Engineer: The target is a LysM peptidoglycan-binding protein from Bacillota: MTCPKGTISYQIKPGDTFYSLARKFNTTAEAIASVNTGVNPNNLKPGDLICIPIRRSVVSCPPANRYVIKAGDTFSKLAGKYHLSTASLISLNPGVDPTNLRIGQMICLPVKRRRRSH

The starting binder is a nanobody: QVQLVESGGGSVQAGGSLRLSCAASGNTSSIKIMGWFRQGPGKEREGVASISRRYNIIYYTDSVKGRFTISQDNAKNTIYLQMNSLKPEDTAMYFCAGLDPYTNEPLNPEYYDYWGRGTQVTVSS

Computed backbone of the complex, before any changes:
Amino acid sequence: MTCPKGTISYQIKPGDTFYSLARKFNTTAEAIASVNTGVNPNNLKPGDLICIPIRRSVVSCPPANRYVIKAGDTFSKLAGKYHLSTASLISLNPGVDPTNLRIGQMICLPVKRRRRSH
Amino acid sequence: QVQLVESGGGSVQAGGSLRLSCAASGNTSSIKIMGWFRQGPGKEREGVASISRRYNIIYYTDSVKGRFTISQDNAKNTIYLQMNSLKPEDTAMYFCAGLDPYTNEPLNPEYYDYWGRGTQVTVSS
Repeated sequence: MTCPKGTISYQIKPGDTFYSLARKFNTTAEAIASVNTGVNPNNLKPGDLICIPIRRSVVSCPPANRYVIKAGDTFSKLAGKYHLSTASLISLNPGVDPTNLRIGQMICLPVKRRRRSH
Repeated sequence: QVQLVESGGGSVQAGGSLRLSCAASGNTSSIKIMGWFRQGPGKEREGVASISRRYNIIYYTDSVKGRFTISQDNAKNTIYLQMNSLKPEDTAMYFCAGLDPYTNEPLNPEYYDYWGRGTQVTVSS
């Protein structure tokens, strides 16, 4: 499934609700429902894909810290490459689903090697 | 401006069932989410179930999942709580509540603007 512009694709996991996803992605359960009108919000099936609206969530990312997702990128690989924890990347990018990165998607890297001093 | 009136409370033996109703009147177009809350003896008020009016998004507290069912009839501005397999720990004053702004914590009573007077539910062992 290809999600429209202004949304990202997300695969439902056991225990997910529109409320828990709204908190995870800094949006509202109503906003999620409005872009997934064919989905029953009260019977989410693990493995199914839904679209999550992206509110402005990458707020103060300096241009030098911006990174455009390329084919094969994962948060785990990027964290390793830049000597960061995966948790740090997730917390800086609340509107980004780390399990469903899209090529061309912009994310914020919290620190470059030069800024960390060594 | 908004009035919420609960009905359907009463006394029942453990394992029994009750159905609560909450009718909203007044300026009801401002209410986006409605919910059921309860307060047992010596306890804080806790959320039981919520339902959003436009998209029918339902959420339950864990202790009632599979036993309680919230539903709505928007033409009548009414929500219902079907309570099955009742336990003594379900004994409480049950309140209907309504919320204008949206929240991602629909079982948190601090976000609710409108409250009914409550209806008592007593479950005997």

Where do they meet?

Analyst: The target offers helical residues F18, Y19, A22, R23, A29, E30, A33 and S34, plus loop residues including T27, T28, P41 and N42. The nanobody covers them with CDR2 and CDR3. Numbering is sequential along each chain, with no antibody scheme, and substitutions are always in the binder. All structures and binding effects here are computed, with none tested by experiment. Each candidate is compared with the reference, the best design so far.

Engineer: Y55 in CDR2 lies against target E30, A33 and S34, while Y102 in CDR3 grazes E30. What does Y55->D/Y102->F do to binding?

Analyst: It greatly weakens predicted binding, and no reliable pose emerges. Aspartate removes a broad ring and brings negative charge toward target E30, a plausible cause, though both substitutions are suspects.

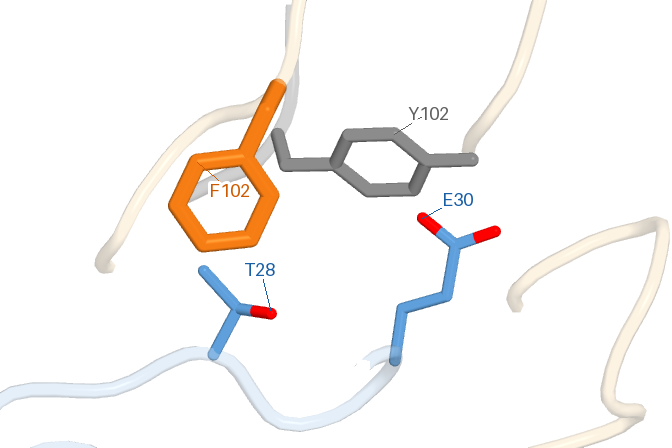
An overlay shows Y102->F near target T28 and E30, with the old side chain gray, the new one orange and target residues blue. In every panel, a dashed line is a polar contact in that particular model; a bond that most other predictions lack is treated as absent in the text.

Engineer: I57 in CDR2 nestles among target F18, Y19, A29 and P41. N104 in CDR3 touches target A22 and R23 and hydrogen-bonds with R23, T27 and A29 through backbone atoms. Would I57->F/N104->L bind less well than the reference?

Analyst: Yes, far less well in the prediction, with no trustworthy placement. Phenylalanine may crowd the hydrophobic patch, and leucine's side chain cannot hydrogen-bond.

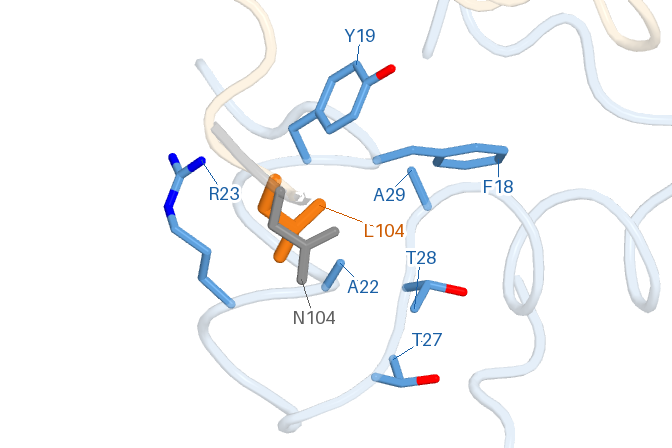
An overlay shows N104->L near target A22, R23, T27 and A29.

Engineer: N56 in CDR2 makes a backbone hydrogen bond with target N42, and Y102 skims target E30. Is N56->M/Y102->F a gain or a loss?

Analyst: Seemingly a wash in the model, so the reference stays. M56 keeps the bond, and F102 rests against target E30. Since F102 is tolerated here, Y55->D is the likelier culprit in the first candidate.

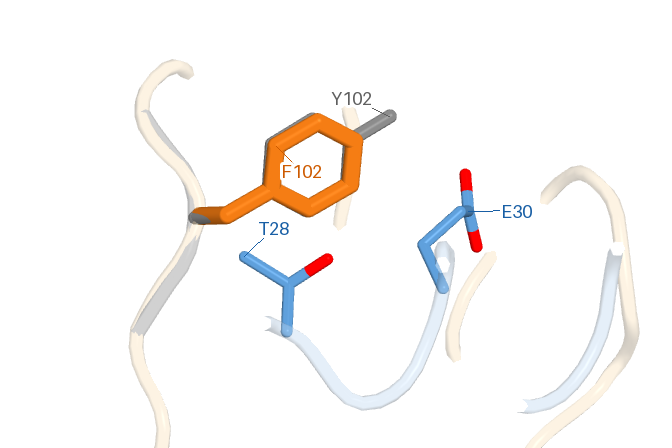
An overlay shows Y102->F beside target T28 and E30.

Engineer: Y55 covers target E30, A33 and S34, and P106 in CDR3 leans on target Y19. Is binding enhanced by Y55->R/P106->F?

Analyst: No, predicted binding is sharply diminished, and the pose is uncertain. Arginine could in principle pair with target E30, but it may replace a flat ring poorly. Losing proline may also loosen CDR3.

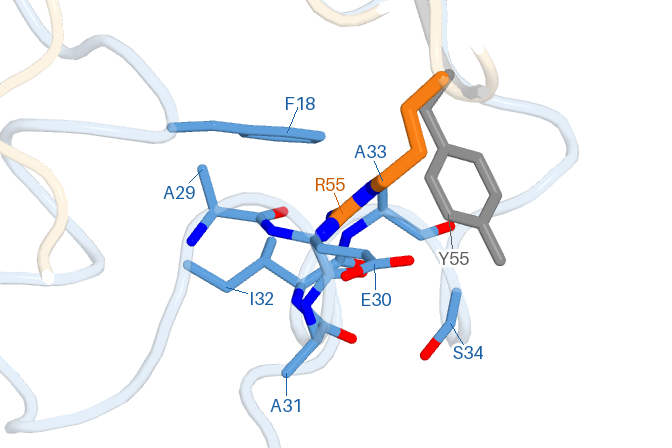
An overlay shows Y55->R near target E30, A33 and S34.

Engineer: I33 in CDR1 just brushes target Y19, and Y55 sits on the helix at target E30, A33 and S34. Tell me plainly whether I33->F/Y55->F helps or harms.

Analyst: It harms predicted binding badly, leaving no dependable pose. Position 55 loses only a hydroxyl, while position 33 gains bulk that could disturb neighboring loops. I cannot separate the two.

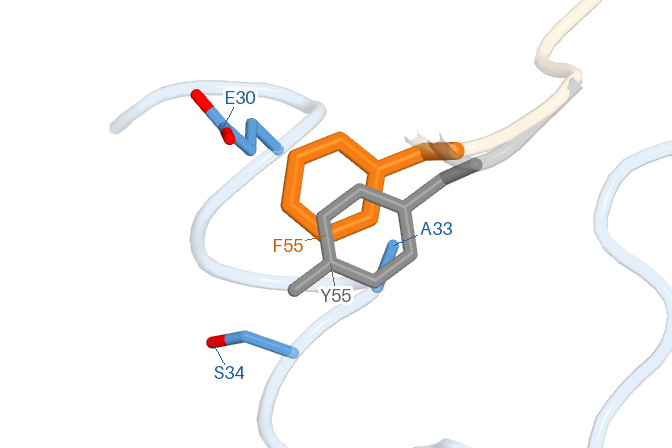
An overlay shows Y55->F beside target E30, A33 and S34.

Engineer: Y59 in CDR2 contacts target T17 and Y19, and Y102 hardly reaches target E30. What does Y59->I/Y102->H do?

Analyst: It strengthens predicted binding and becomes the reference. I59 keeps target Y19 but gives up T17, while H102 settles against target T28 and V58. Smaller side chains may fit more comfortably, though neither earns the credit alone.

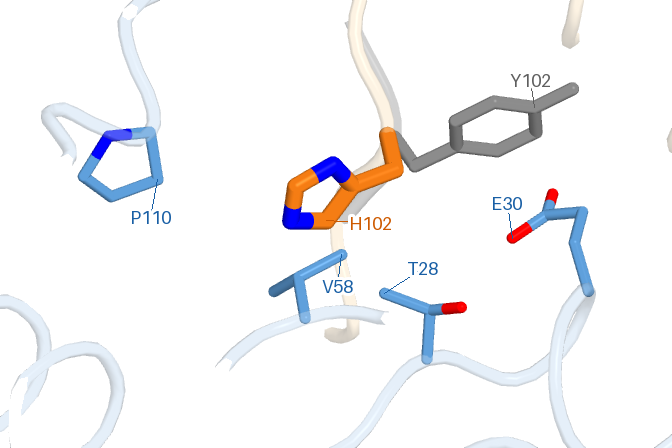
An overlay shows Y102->H with target T28, E30 and V58.

Engineer: I58 in CDR2 touches target N42 and shares a backbone hydrogen bond with it. Y111 and D113 in CDR3 have no lasting target contacts. Would I58->L/Y111->N/D113->A bind less well?

Analyst: No, it is predicted to bind better, and all three carry forward. The pose shifts, L58 preserves both interactions with target N42, and N111 hydrogen-bonds to target T99. A113 still makes no steady contact. The new bond may contribute, but so may the repositioning.

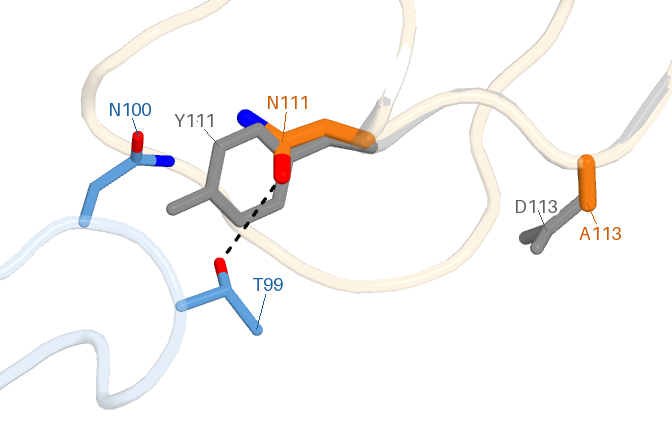
An overlay shows Y111->N/D113->A with target T99 and N100.

Engineer: Y55 rests on the target helix, L58 on target N42 and P106 on target Y19. N104 touches target A22 and bonds with R23 and T27. Is Y55->R/L58->V/N104->T/P106->R a gain or a loss?

Analyst: Seemingly a heavy loss, with no convincing modeled pose. Contacts in both loops change together. Threonine may be too short to reproduce asparagine's bonding, but the blame cannot be assigned.

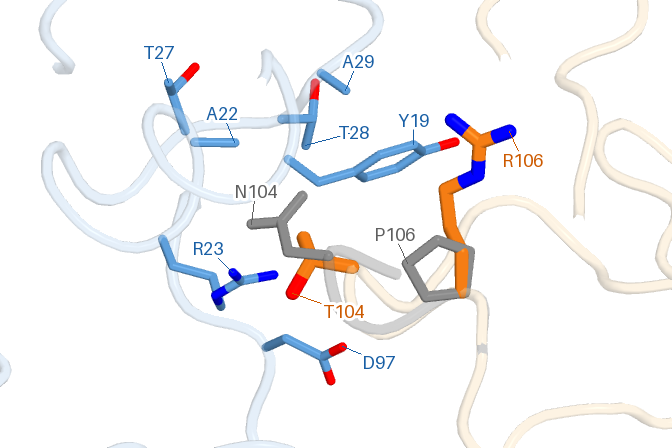
An overlay shows N104->T/P106->R near target Y19, R23 and T27.

Engineer: Y55 spans target E30, A33 and S34, and P106 meets the ring of target Y19. Is binding enhanced by Y55->L/P106->S?

Analyst: No, it is greatly diminished in the prediction, and the placement is unreliable. Leucine offers less flat surface than tyrosine, and serine lacks proline's rigid, nonpolar ring. Either could undermine the fit.

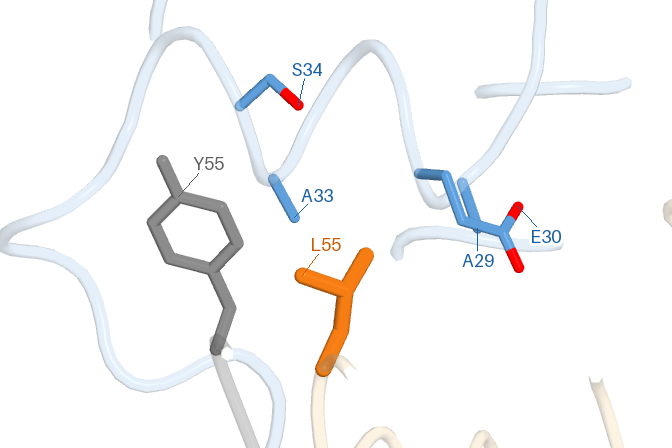
The close-up shows Y55->L with target A29, E30, A33 and S34.

Engineer: Y55 and L58 hold the target helix and target N42, respectively. In CDR3, T103 now hydrogen-bonds to target D97, and E105 forms a salt bridge with target R23. Does Y55->R/L58->V/T103->N/E105->R help or harm?

Analyst: It harms predicted binding severely, and no credible pose results. Reversing the charge at 105 would turn attraction to target R23 into repulsion. Y55->R is present again, though, so that explanation is only one possibility.

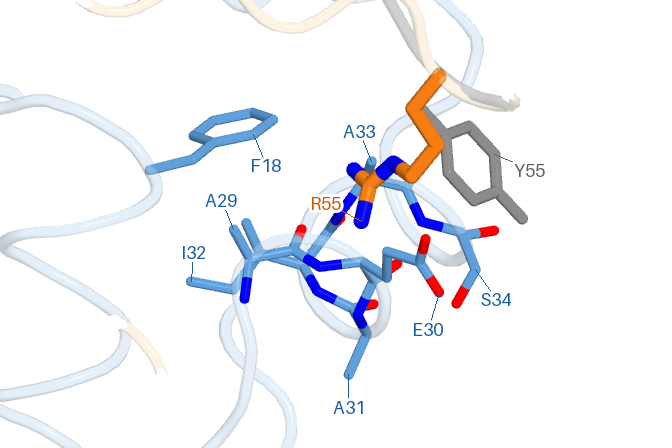
An overlay shows Y55->R against target A29, E30, A33 and S34.

Engineer: N56 has its backbone bond with target N42, I59 touches target Y19, and T103 bonds to target D97. P101 in CDR3 has no consistent contact. What does N56->E/I59->A/P101->K/T103->V do?

Analyst: It strengthens predicted binding, giving a new reference. E56 retains the bond, as methionine does, which fits an interaction made by the main chain. A59 still reaches target Y19, K101 finds no steady partner, and V103 trades the D97 bond for a faint touch on target Y19. These contacts do not explain the gain.

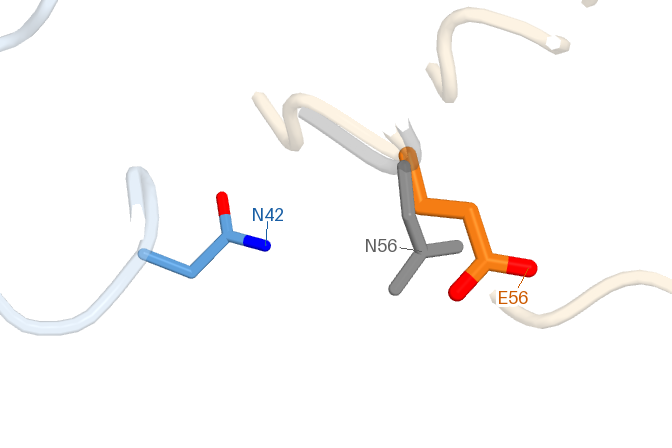
The close-up shows N56->E beside target N42.

Engineer: I57 sits among target F18, Y19, A29 and P41, and A59 adjoins target Y19. Would I57->M/A59->F bind less well?

Analyst: Yes, it is expected to bind much less well, although both positions keep the same partners. Fit may be the difference: methionine is more flexible than branched isoleucine, and phenylalanine restores bulk where the improved designs have shed it.

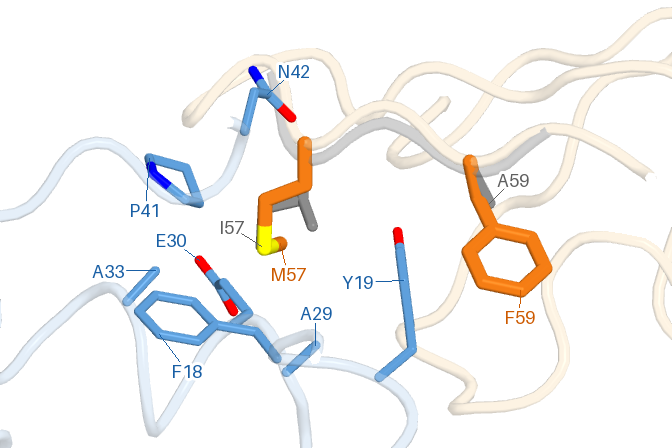
The close-up shows I57->M/A59->F with target F18, Y19, A29 and P41.

Engineer: H102 now contacts target T28 and E30. V103 grazes target Y19, P106 lies against it, and N104 bonds with target R23 and T27. Is H102->Y/V103->T/N104->P/P106->T a gain or a loss?

Analyst: Seemingly a large loss, as the model cannot settle on a pose. Two substitutions restore starting residues, so I suspect the other pair more. Proline at 104 removes both the side-chain amide and the backbone NH, and moving the proline could reshape CDR3.

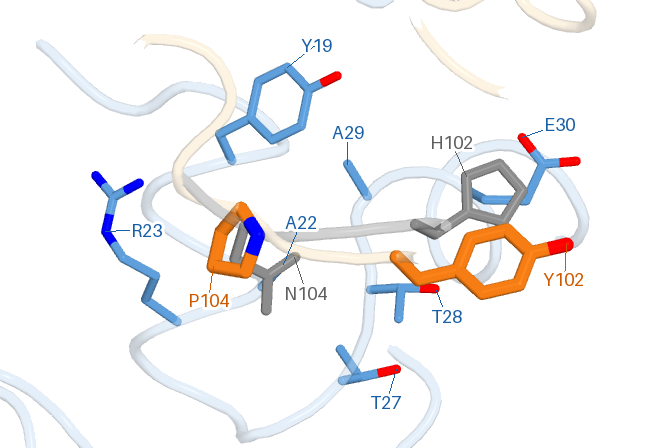
An overlay shows H102->Y/N104->P near target R23, T27, T28 and E30.

Engineer: Y55 covers target E30, A33 and S34. N104 rests on target A22 and R23, bonding with R23 and the backbone of T27. Is binding enhanced by Y55->F/N104->L?

Analyst: No, predicted binding is diminished, though less drastically. F55 keeps all three contacts. L104 keeps its packing and the backbone bond with target R23, but loses the bond to T27. That suggests asparagine's amide matters, although the missing tyrosine hydroxyl could count too.

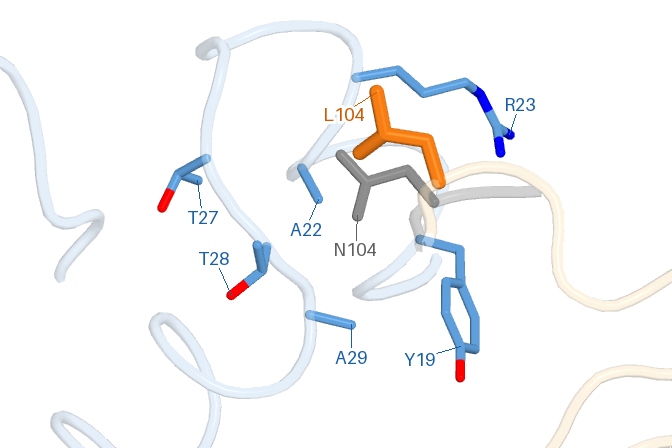
The close-up shows N104->L with target A22, R23 and T27.

Engineer: R54 in CDR2 skims target E30, which Y55 lies against. V103 brushes target Y19, and E105 now only grazes target R23 and R102. Does R54->K/Y55->H/V103->I/E105->I help or harm?

Analyst: It harms predicted binding greatly, with no secure pose. Three of the old residues have only marginal contacts, so the smaller, more polar ring at 55 is a natural suspect. Removing an acid near two target arginines may also cost something.

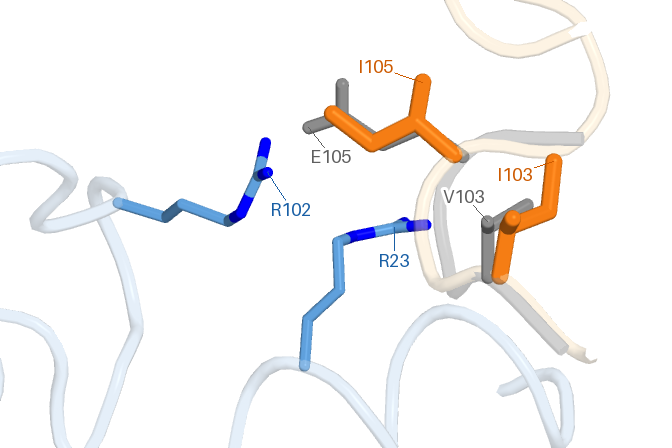
An overlay shows V103->I/E105->I with target R23 and R102.

Engineer: S52 in CDR2 lightly touches target Y19, Y55 covers the target helix, and L58 holds target N42. N104 contacts target A22, R23 and T27. What does S52->D/Y55->L/L58->R/N104->D do?

Analyst: It weakens predicted binding greatly, despite new salt bridges from D104 to target R102 and from R54 to target E30. E105 also gains contact with target R23, R58 keeps N42, and D52 still grazes Y19. However, L55 loses target A33 and S34, I57 loses F18, and D104 loses A22 and the T27 bond. The charge pairs apparently cannot repay the lost fit.

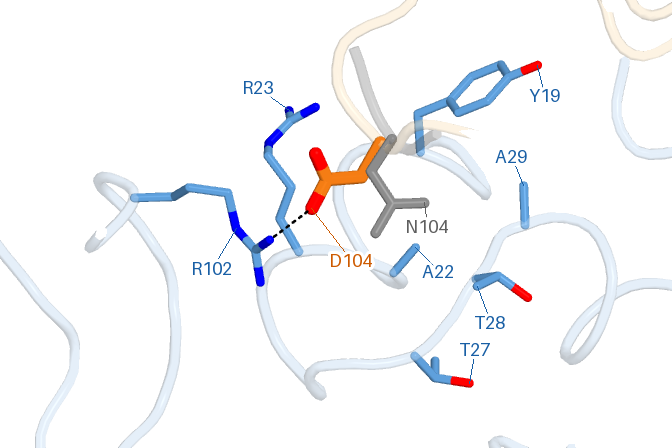
The close-up shows N104->D with target A22, R23, T27 and R102.

Engineer: Y55 lies on the target helix, I57 in the patch around target F18, H102 on target T28 and E30, and P106 on target Y19. Would Y55->W/I57->T/H102->L/P106->A bind less well?

Analyst: Yes, far less well by prediction, and no pose is dependable. Tryptophan may be oversized, while threonine and alanine shrink nonpolar contacts. Their individual effects are unresolved.

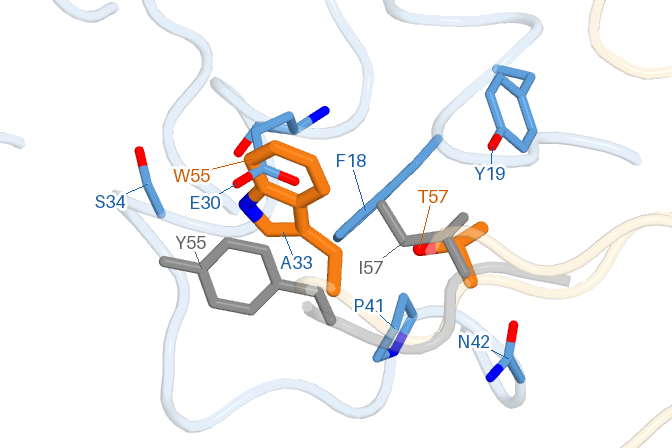
An overlay shows Y55->W/I57->T near target F18, Y19, E30, A33 and P41.

Engineer: Which design is best overall?

Analyst: The one carrying N56->E/I58->L/Y59->A/P101->K/Y102->H/T103->V/Y111->N/D113->A. It is predicted to bind far better than the start, with a confidently modeled interface. Its sequence is: QVQLVESGGGSVQAGGSLRLSCAASGNTSSIKIMGWFRQGPGKEREGVASISRRYEILAYTDSVKGRFTISQDNAKNTIYLQMNSLKPEDTAMYFCAGLDKHVNEPLNPENYAYWGRGTQVTVSS

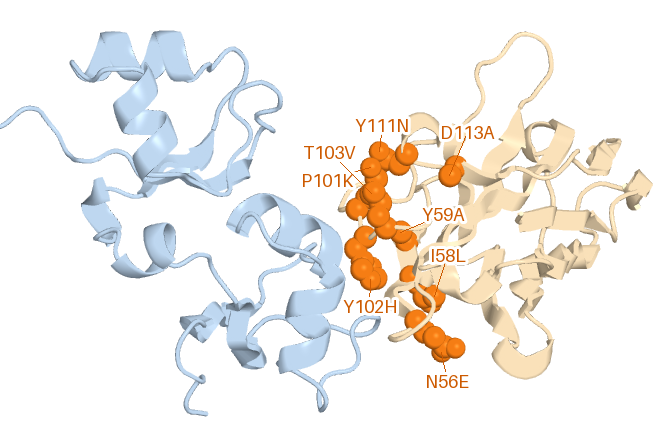
The final complex shows the target in pale blue and the binder in pale orange, with side chains that differ from the start as orange spheres.

Engineer: What does this target want from a binder?

Analyst: The predictions favor keeping four binder residues: Y55 as a broad ring over target E30, A33 and S34; I57 as a branched hydrophobe among target F18, Y19, A29 and P41; N104 as a neutral amide bonding to the backbone of target T27; and P106 as a compact ring against target Y19. Every candidate altering any of them fares worse, though none is changed alone.

Around that core, they favor backbone bonds from 56 and 58 to target N42, which survive several different side chains, a small residue at 59, and histidine at 102 against target T28 and E30. They argue against added bulk at 57 and 59, and against trading close packing or the T27 bond for salt bridges.